A protein surface that mixes oily patches with charged side chains poses an awkward chemical problem. A binder has to cover the nonpolar parts while offering partners to the polar groups it takes out of water. The site studied here, on Stage 0 sporulation protein A from Blautia, was such a surface: mostly helical, with aliphatic and aromatic residues set among acids and bases, next to the start of the chain.

Target sequence, which may be one domain of the protein: MNTVLLMRKFGITTRYQGYFFLPEAIDLAIKQYGNCMKITKDIYPVISRRYGISTKRIERNIRTVIEKAWENNQALMEEIAGEELTTSPSNGQFIDIVTYWLMEKGGDAYLEESIKDQ

Starting antibody Fv: VH: EVQLQQSGPELEKPGASVKISCKASGYTFTDVSMNWVKQSNGKSLEWIGNIKPKNGKTSYNQKFKGRATLTVDKSSSTAYMQLKSLTSEDSAVYYCARNLYTNYVMLYWGQGTTLTVSS VL: DIQMTQSPASLSASVGETVTITCRASKNIDILVAWYQQKQGKSPQLLVYNAIVLAEGVPSRFSGSGSGTQFSLKINSLQPEDFGSYYCQHTLRSPFTFGGGTKLEIK

Structure prediction before any mutation:
């Protein structure tokens, strides 16, 4: 499963640092799958140490990418969530939604099929 | 701590088959694919294929399709690669490697299994 | 299949020098490239993925760059432990092919 391709489907580019951070955040969430995961304990500090930037900046860069993804393709975000959404999800909500979709709802197969047309 | 422990060296004759094992520990075996990589002459790396332990689904490099068979035993957290109809060109080091959860990048590697095929 | 053309095949350098190894993909692979180091007699080890992301524990003197079809691995201020072989690999779709490798030797 290749979450960089998911960023592309939301129209996100490498101009956003969150292009790199959000796939890492989802990877960490999958590592903790089935356990109690806290984004402020289990995700932001790990990425912060790796890049040498504050957890506030990690949070902001991830939030920016998620908000841009919402603006670009709300329909895809609702398809992944399996429900209509009235507002852009929070960082934690988005990561939980995508992780569940990848692990339980065929999101990995969806991403694999999408690269066969490239 | 993630560890991939491979079976020991193999010596075989042309035309035979070999089955190499890779025992995984330190993570949930069914959550991520296991890959197999061939290294010839201590230099060239070739991806052979991978297997999803959850459902046994495989993907193969066309070069190895029909000769390589990837399987898993979920109860022992062990992946296997069988290679049949051996030739001297199959003499190589074979690695198992586990990718990242969200990327096919190979993060953890086994120690390698040397296969020698000679008359 | 996507081919990865890696250059140079071998490289001699002294401790303290800076070197660059390149890979070209035959098709656009976005940022989906990984770099591995292999020391003599050892398994490959991940250095960089997604073009620029350092794996855990990799020194900051390593850096990756590129997108699309052109990628580079740069090693600043070479240390004795950096000599060995380096491989790129694309991670877009199967088969996940490797570059031909670069052997980095002490001058």
């Amino acid at each position: 499963m290749n979450t960089v391709l998911l960023m592309r489907k939301f129209g996100i580019t490498t101009r956003y640092q969150g292009y790199f951070f959000l796939p890492e955040a989802i990877d960490l969430a999958i590592k903790q799958y089935g356990n109690c995961m806290k984004i402020t304990k289990d995700i932001y500090p790990v990425i912060s140490r790796r890049y040498g930037i504050s957890t506030k900046r990690i949070e902001r860069n991830i939030r920016t990418v998620i908000e841009k993804a919402w603006e670009n393709n709300q329909a895809l975000m609702e398809e992944i969530a399996g429900e209509e959404l009235t507002t852009s999800p929070s960082n934690g909500q988005f990561i939980d939604i995508v992780t569940y979709w990848l692990m339980e709802k065929g999101g990995d197969a969806y991403l694999e099929e999408s690269i066969k047309d490239q | 701590e993630v560890q991939l422990q491979q079976s020991g060296p193999e010596l075989e004759k042309p035309g035979a088959s070999v089955k190499i094992s890779c025992k995984a520990s330190g993570y949930t075996f069914t959550d991520v694919s296991m890959n197999w990589v061939k290294q010839s002459n201590g230099k060239s790396l070739e991806w052979i294929g991978n297997i999803k332990p959850k459902n046994g689904k495989t993907s193969y490099n066309q070069k190895f399709k029909g000769r390589a068979t990837l399987t898993v035993d979920k109860s022992s957290s062990t992946a296997y690669m069988q290679l049949k109809s051996l030739t001297s060109e199959d003499s190589a080091v074979y690695y198992c490697a586990r990718n990242l959860y969200t990327n096919y990048v190979m993060l953890y590697w086994g120690q390698g299994t040397t296969l020698t095929v000679s008359s | 299949d996507i081919q990865m053309t890696q250059s140079p095949a071998s490289l001699s350098a002294s401790v303290g020098e800076t070197v660059t190894i390149t890979c070209r993909a035959s098709k656009n692979i976005d940022i989906l490239v990984a770099w591995y180091q292999q020391k003599q007699g050892k398994s490959p080890q991940l250095l960089v993925y997604n073009a620029i992301v350092l794996a855990e524990g990799v020194p900051s003197r390593f850096s990756g760059s590129g997108s699309g079809t052109q990628f580079s691995l740069k090693i600043n201020s070479l240390q004795p432990e950096d000599f060995g072989s380096y491989y790129c690999q694309h991670t877009l779709r199967s088969p996940f092919t490797f570059g031909g490798g670069t052997k980095l030797e002490i001058k």

The structures and outcomes below all came from computer modelling, and although plausible, none was confirmed by measurement. HC and LC mark the antibody's heavy and light chains, each numbered sequentially, and residues without either label belong to the target. Each candidate was made from, and compared with, the best design so far, called the reference.

## Candidate 1

The replacements were HC aspartate 31 to tyrosine, HC leucine 100 to arginine and LC isoleucine 31 to valine. HC Asp31 had only grazed Met103, and HC Leu100 had only grazed Asp27, while LC Ile31 lay against Val4, Tyr19 and Phe20.

The combination was predicted to be beneficial and became the reference. HC Tyr31 packed against Tyr33 and Met103 and hydrogen-bonded to the Tyr33 backbone. HC Arg100 formed salt bridges with Glu24 and Asp27, despite lying near the like charge of Arg50. The smaller LC Val31 kept only Phe20. The added HC contacts probably outweighed that loss, but no single replacement could be credited.

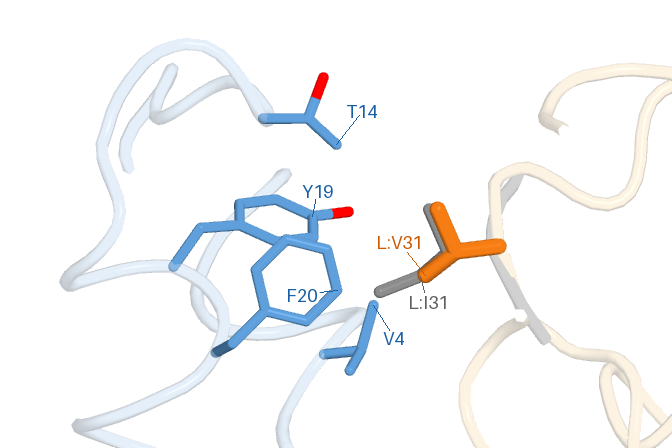
LC isoleucine 31 to valine, with the old side chain in gray, the new one in orange, and the target's Val4, Thr14, Tyr19 and Phe20 in blue. Here and below, any dashes link polar atoms that lie close in one sampled model; some don't hold up in repeat predictions, and the text doesn't count them.

## Candidate 2

HC lysine 52 to histidine was paired with LC threonine 91 to histidine. The lysine, in CDR-H2, had formed salt bridges with Asp108 and Glu112, and the threonine had hydrogen-bonded through its backbone to Asn2.

This pair was predicted to be deleterious. LC His91 preserved the backbone bond, but HC His52 made no lasting contact. Histidine is shorter than lysine and mostly uncharged at neutral pH, so the lost pairing with the acids was the likelier cause.

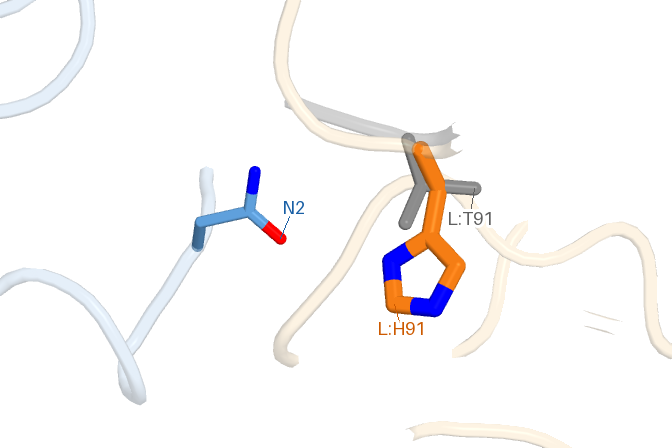
LC threonine 91 to histidine, shown with Asn2.

## Candidate 3

This candidate combined HC tyrosine 101 to glutamine, LC threonine 91 to tyrosine and LC leucine 92 to alanine. HC Tyr101, in CDR-H3, had rested on Asp27, Ile30 and Lys31, with a backbone hydrogen bond to Asp27. LC Thr91 had bonded to Asn2, and LC Leu92 had lightly touched Asn2, Leu5, Arg8 and Ile115.

The predicted effect was strongly deleterious. HC Gln101 merely brushed Asp27 and Leu28, LC Tyr91 kept the backbone bond, and LC Ala92 remained peripheral. HC Tyr31 also lost its packing, and HC Lys52 its bridge to Asp108. Removing a broad ring from the helix face may have unsettled the whole HC side.

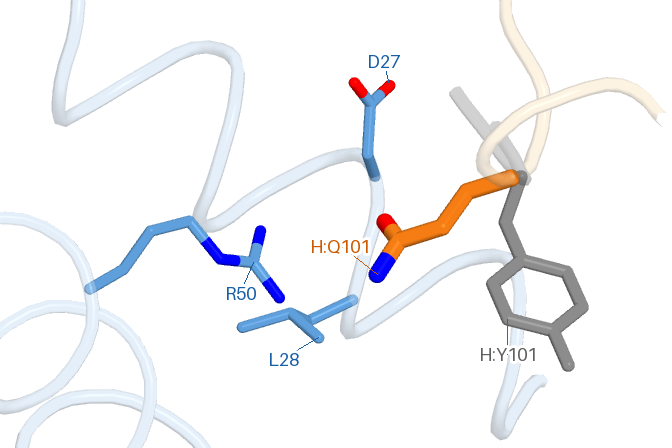
HC tyrosine 101 to glutamine, with the old binder laid onto the new pose, shown with Asp27, Leu28 and Arg50.

## Candidate 4

Here the replacements were HC threonine 102 to serine and LC isoleucine 52 to tryptophan. HC Thr102 had nestled against Thr3, Ile26 and Asp27, bonding backbone to backbone with Thr3 and to Asp27 through both backbone and side chain. LC Ile52 had packed on Phe20.

Together they were predicted to be highly deleterious. HC Ser102 still bonded to Thr3 and Asp27, but it left Ile26, packed on Met1 and paired its backbone with Asn2. LC Trp52 stayed on Phe20, while HC Tyr101 lost its bond to Asp27. The missing methyl group may have let CDR-H3 slip, though the bulky tryptophan could also have been responsible.

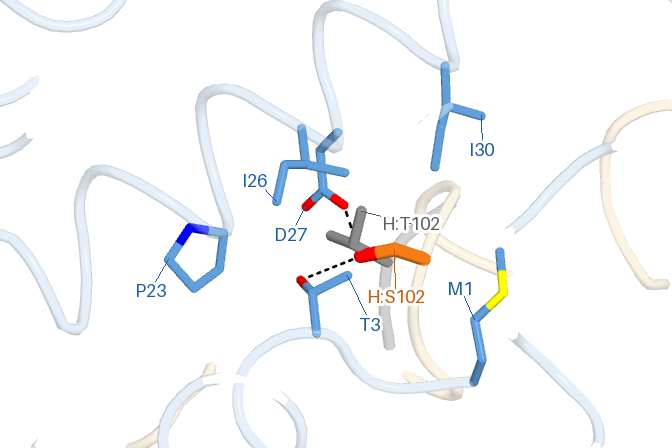
HC threonine 102 to serine, shown with Met1, Thr3, Pro23, Ile26, Asp27 and Ile30.

## Candidate 5

HC threonine 102 to valine came with LC arginine 93 to leucine. The threonine had sat among Thr3, Ile26 and Asp27, and the arginine had packed on Ile115 and bonded to the Gln118 backbone.

The change was predicted to be neutral, so the reference stayed. HC Val102 lost the hydrogen bonds to Asp27 but kept the packing and the Thr3 backbone pairing, and it also reached Pro23. LC Leu93 retained only Ile115. Valine has nearly the shape of threonine, which suggested that a small branched side chain mattered more here than a hydroxyl.

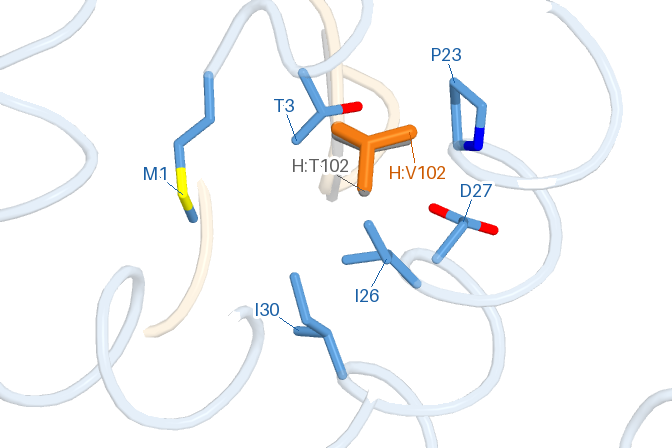
HC threonine 102 to valine, shown with Met1, Thr3, Pro23, Ile26, Asp27 and Ile30.

## Candidate 6

The replacements were HC asparagine 103 to arginine, LC aspartate 30 to glutamate and LC isoleucine 52 to threonine. HC Asn103 had paired backbones with Met1, LC Asp30 had lain against Arg8 and hydrogen-bonded to Tyr19, and LC Ile52 had covered Phe20.

This set was predicted to be severely deleterious. The model could not place the antibody reliably, so no contacts were available to explain the result.

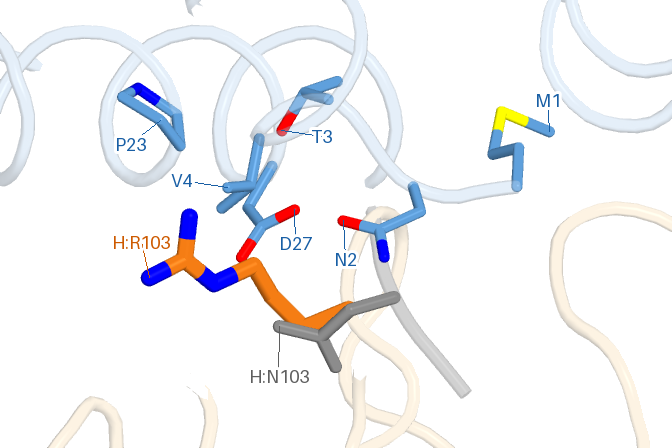
HC asparagine 103 to arginine, shown with Met1, Asn2, Thr3, Val4, Pro23 and Asp27.

## Candidate 7

HC tyrosine 101 to arginine and HC threonine 102 to phenylalanine were joined by LC valine 31 to isoleucine. The old HC residues had together covered Thr3, Ile26, Asp27, Ile30 and Lys31, and the valine had touched Phe20.

A strongly deleterious effect was predicted. HC Arg101 scarcely reached Lys31, while HC Phe102 moved onto Ile30 and Lys31 and paired its backbone with Met1 instead of Thr3. Again HC Tyr31 lost its packing and HC Lys52 its bridge to Asp108. LC Ile31 regained Val4 and Tyr19. The phenyl ring was probably too large for the threonine's niche, and arginine a poor substitute for a ring beside a lysine.

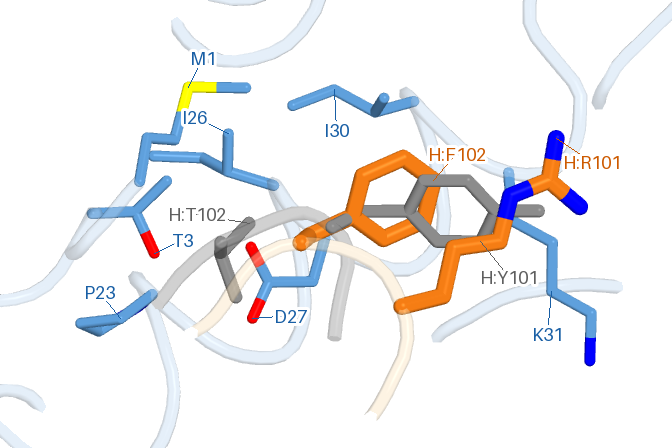
HC threonine 102 to phenylalanine and HC tyrosine 101 to arginine, shown with Met1, Thr3, Pro23, Ile26, Asp27, Ile30 and Lys31.

## Candidate 8

This candidate carried HC tyrosine 31 to arginine, HC tyrosine 104 to methionine and LC aspartate 30 to threonine. HC Tyr31 had engaged Tyr33 and Met103, HC Tyr104 had packed on Asn2 and bonded to Glu112, and LC Asp30 had contacted Arg8 and Tyr19.

These replacements were predicted to be highly deleterious. HC Arg31 kept the bond to the Tyr33 backbone but lost the packing, HC Met104 only skimmed Met1, and LC Thr30 had no steady partner. The cost may have accumulated across these separate patches.

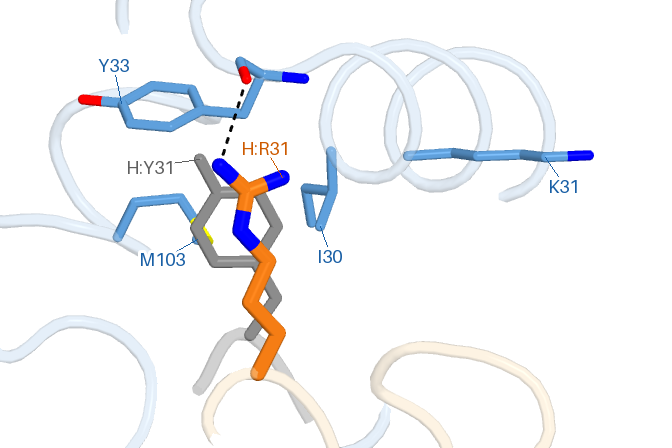
HC tyrosine 31 to arginine, shown with Ile30, Lys31, Tyr33 and Met103.

## Candidate 9

HC tyrosine 31 to phenylalanine was combined with LC aspartate 30 to tyrosine. The old tyrosine had packed on Tyr33 and Met103 and bonded to the Tyr33 backbone, and the aspartate had met Arg8 and Tyr19.

The outcome was predicted to be neutral, and neither replacement was kept. HC Phe31 preserved the packing without the hydrogen bond, suggesting that the ring was the useful part. LC Tyr30 traded the Tyr19 bond for packing on Leu5 while staying against Arg8, and LC Val31 came off Phe20.

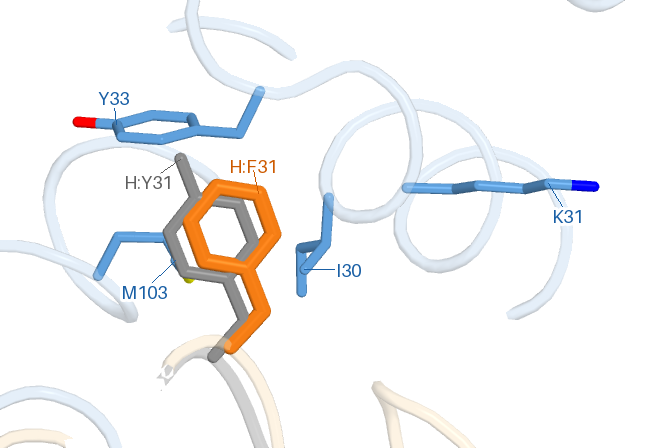
HC tyrosine 31 to phenylalanine, shown with Ile30, Lys31, Tyr33 and Met103.

## Candidate 10

HC tyrosine 31 to aspartate, which restored the starting residue, accompanied HC tyrosine 104 to histidine. HC Tyr31 had lain on Tyr33 and Met103, and HC Tyr104 had contacted Asn2 and Glu112.

The pair was predicted to be deleterious. HC Asp31 made only glancing contact with Met1 and Met103, and HC His104 kept Asn2 but lost Glu112. A short, charged side chain probably covered the nonpolar patch poorly, though this comparison could not separate the replacements.

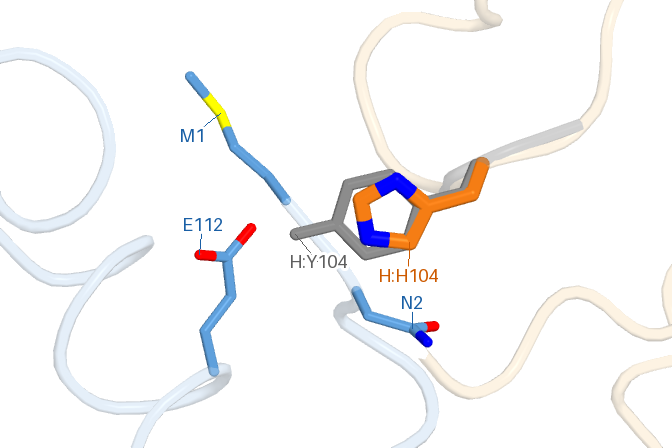
HC tyrosine 104 to histidine, shown with Met1, Asn2 and Glu112.

## Candidate 11

The replacements were HC tyrosine 104 to isoleucine and LC aspartate 30 to serine. The tyrosine had touched Asn2 and bonded to Glu112, and the aspartate had lain against Arg8 and bonded to Tyr19.

Their predicted effect was deleterious. HC Ile104 still packed on Asn2 but could offer no side-chain hydrogen bond, and LC Ser30 left Arg8 and hardly touched Tyr19. New contacts from HC Thr102 to the Pro23 backbone and from LC Val31 to Thr14 apparently did not compensate.

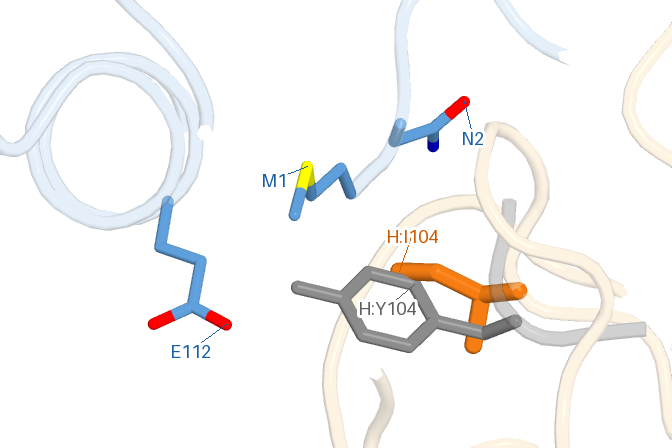
HC tyrosine 104 to isoleucine, shown with Met1, Asn2 and Glu112.

## Candidate 12

This candidate combined HC lysine 54 to tryptophan, HC tyrosine 101 to asparagine and LC leucine 32 to histidine. HC Lys54 had bonded to the Met103 backbone, HC Tyr101 had covered Asp27, Ile30 and Lys31, and LC Leu32 had packed on Asn2 and Val4.

The set was predicted to be severely deleterious, and no trustworthy pose emerged. Losing the HC Tyr101 ring fitted the earlier pattern, but the cause remained unresolved.

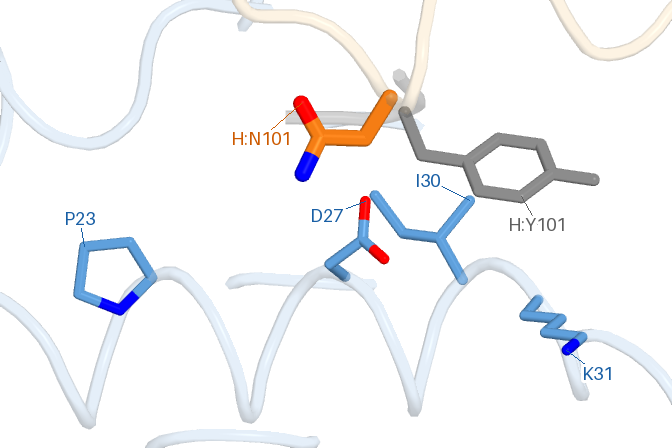
HC tyrosine 101 to asparagine, with the variant laid onto the reference's pose, shown with Pro23, Asp27, Ile30 and Lys31.

## Candidate 13

HC tyrosine 101 to leucine was paired with LC aspartate 30 to glycine. The tyrosine had rested on Asp27, Ile30 and Lys31, and the aspartate had engaged Arg8 and Tyr19.

This pair was predicted to be strongly deleterious, and the antibody's position was too uncertain to read contacts from. Hydrophobicity alone may not have replaced the flat ring, although glycine also removed a contacting side chain and may have loosened CDR-L1.

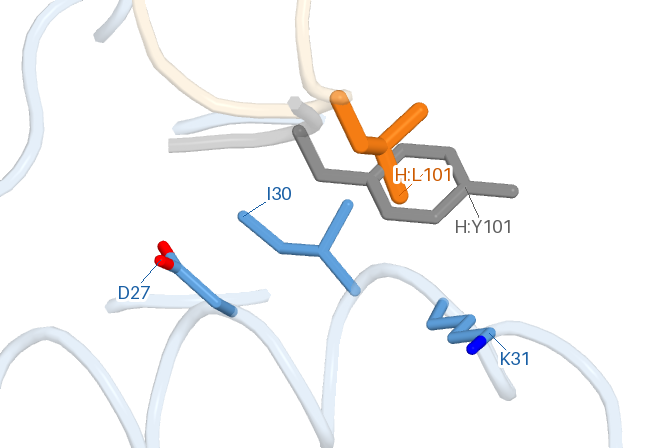
HC tyrosine 101 to leucine, shown with Asp27, Ile30 and Lys31.

## Candidate 14

The replacements were neighbors in CDR-H3: HC asparagine 103 to aspartate and HC tyrosine 104 to histidine. The asparagine had paired backbones with Met1, and the tyrosine had contacted Asn2 and Glu112.

The combination was predicted to be beneficial and became the reference. HC Asp103 only brushed Met1 and Asn2, while HC His104 hydrogen-bonded to the Met1 backbone. LC Leu32 and LC Leu92 gained packing on Leu5, and HC Thr102 lost its bonds to Asp27. The aspartate may have complemented the target's positive amino terminus, but the contacts did not clearly explain the gain. Since the same histidine appeared here, the loss in candidate 10 more probably came from removing HC Tyr31.

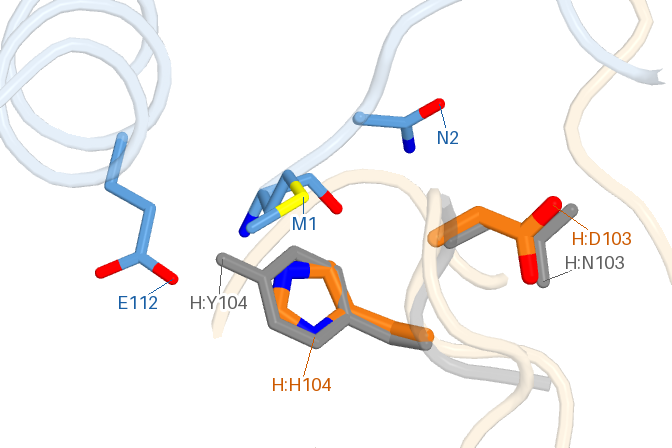
HC tyrosine 104 to histidine and HC asparagine 103 to aspartate, shown with Met1, Asn2 and Glu112.

## The resulting design

Candidate 14 was the best overall, predicted to be far better than the start and modelled with a confident interface. It carried HC Tyr31, HC Arg100 and LC Val31 from candidate 1, plus HC Asp103 and HC His104. In this model HC Arg100 kept its salt bridge to Glu24, and HC Lys54 formed one with Glu104.

Final sequence: VH: EVQLQQSGPELEKPGASVKISCKASGYTFTYVSMNWVKQSNGKSLEWIGNIKPKNGKTSYNQKFKGRATLTVDKSSSTAYMQLKSLTSEDSAVYYCARNRYTDHVMLYWGQGTTLTVSS VL: DIQMTQSPASLSASVGETVTITCRASKNIDVLVAWYQQKQGKSPQLLVYNAIVLAEGVPSRFSGSGSGTQFSLKINSLQPEDFGSYYCQHTLRSPFTFGGGTKLEIK

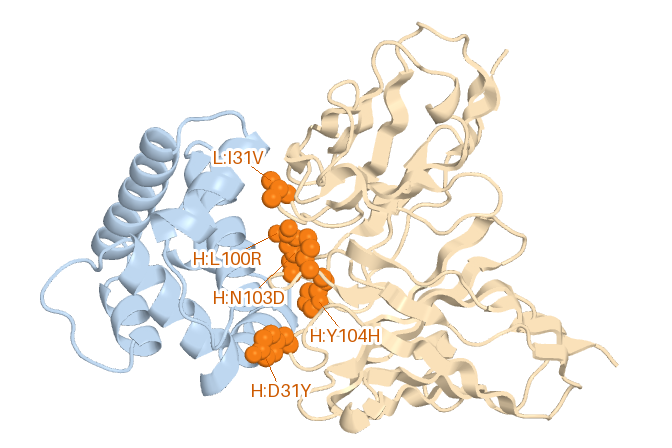
The whole final complex, with the target pale blue, the binder pale orange, and side chains that differ from the start as orange spheres.

## What the predictions favored

The predictions favored a CDR-H3 with tyrosine at HC 101, lying across Asp27, Ile30 and Lys31, and a small branched residue, threonine or valine, at HC 102 against Thr3 and Ile26. They also favored an aromatic ring at HC 31 over Tyr33 and Met103, and positive charges facing the acids: HC Lys52 toward Asp108 and Glu112, and HC Arg100 toward Glu24. Near the target's amino terminus, HC Asp103 and HC His104 were favored as a pair.

On the LC, the better models had aspartate or tyrosine at position 30 against Arg8, and kept aliphatic residues at 32, 52 and 92 over Val4, Leu5, Phe20 and Ile115.

The predictions argued against removing the ring at HC 101 or HC 31, placing serine or phenylalanine at HC 102, giving up the charge at HC 52, or putting serine, threonine or glycine at LC 30. Because every candidate carried several replacements, these preferences remained inferences from combinations.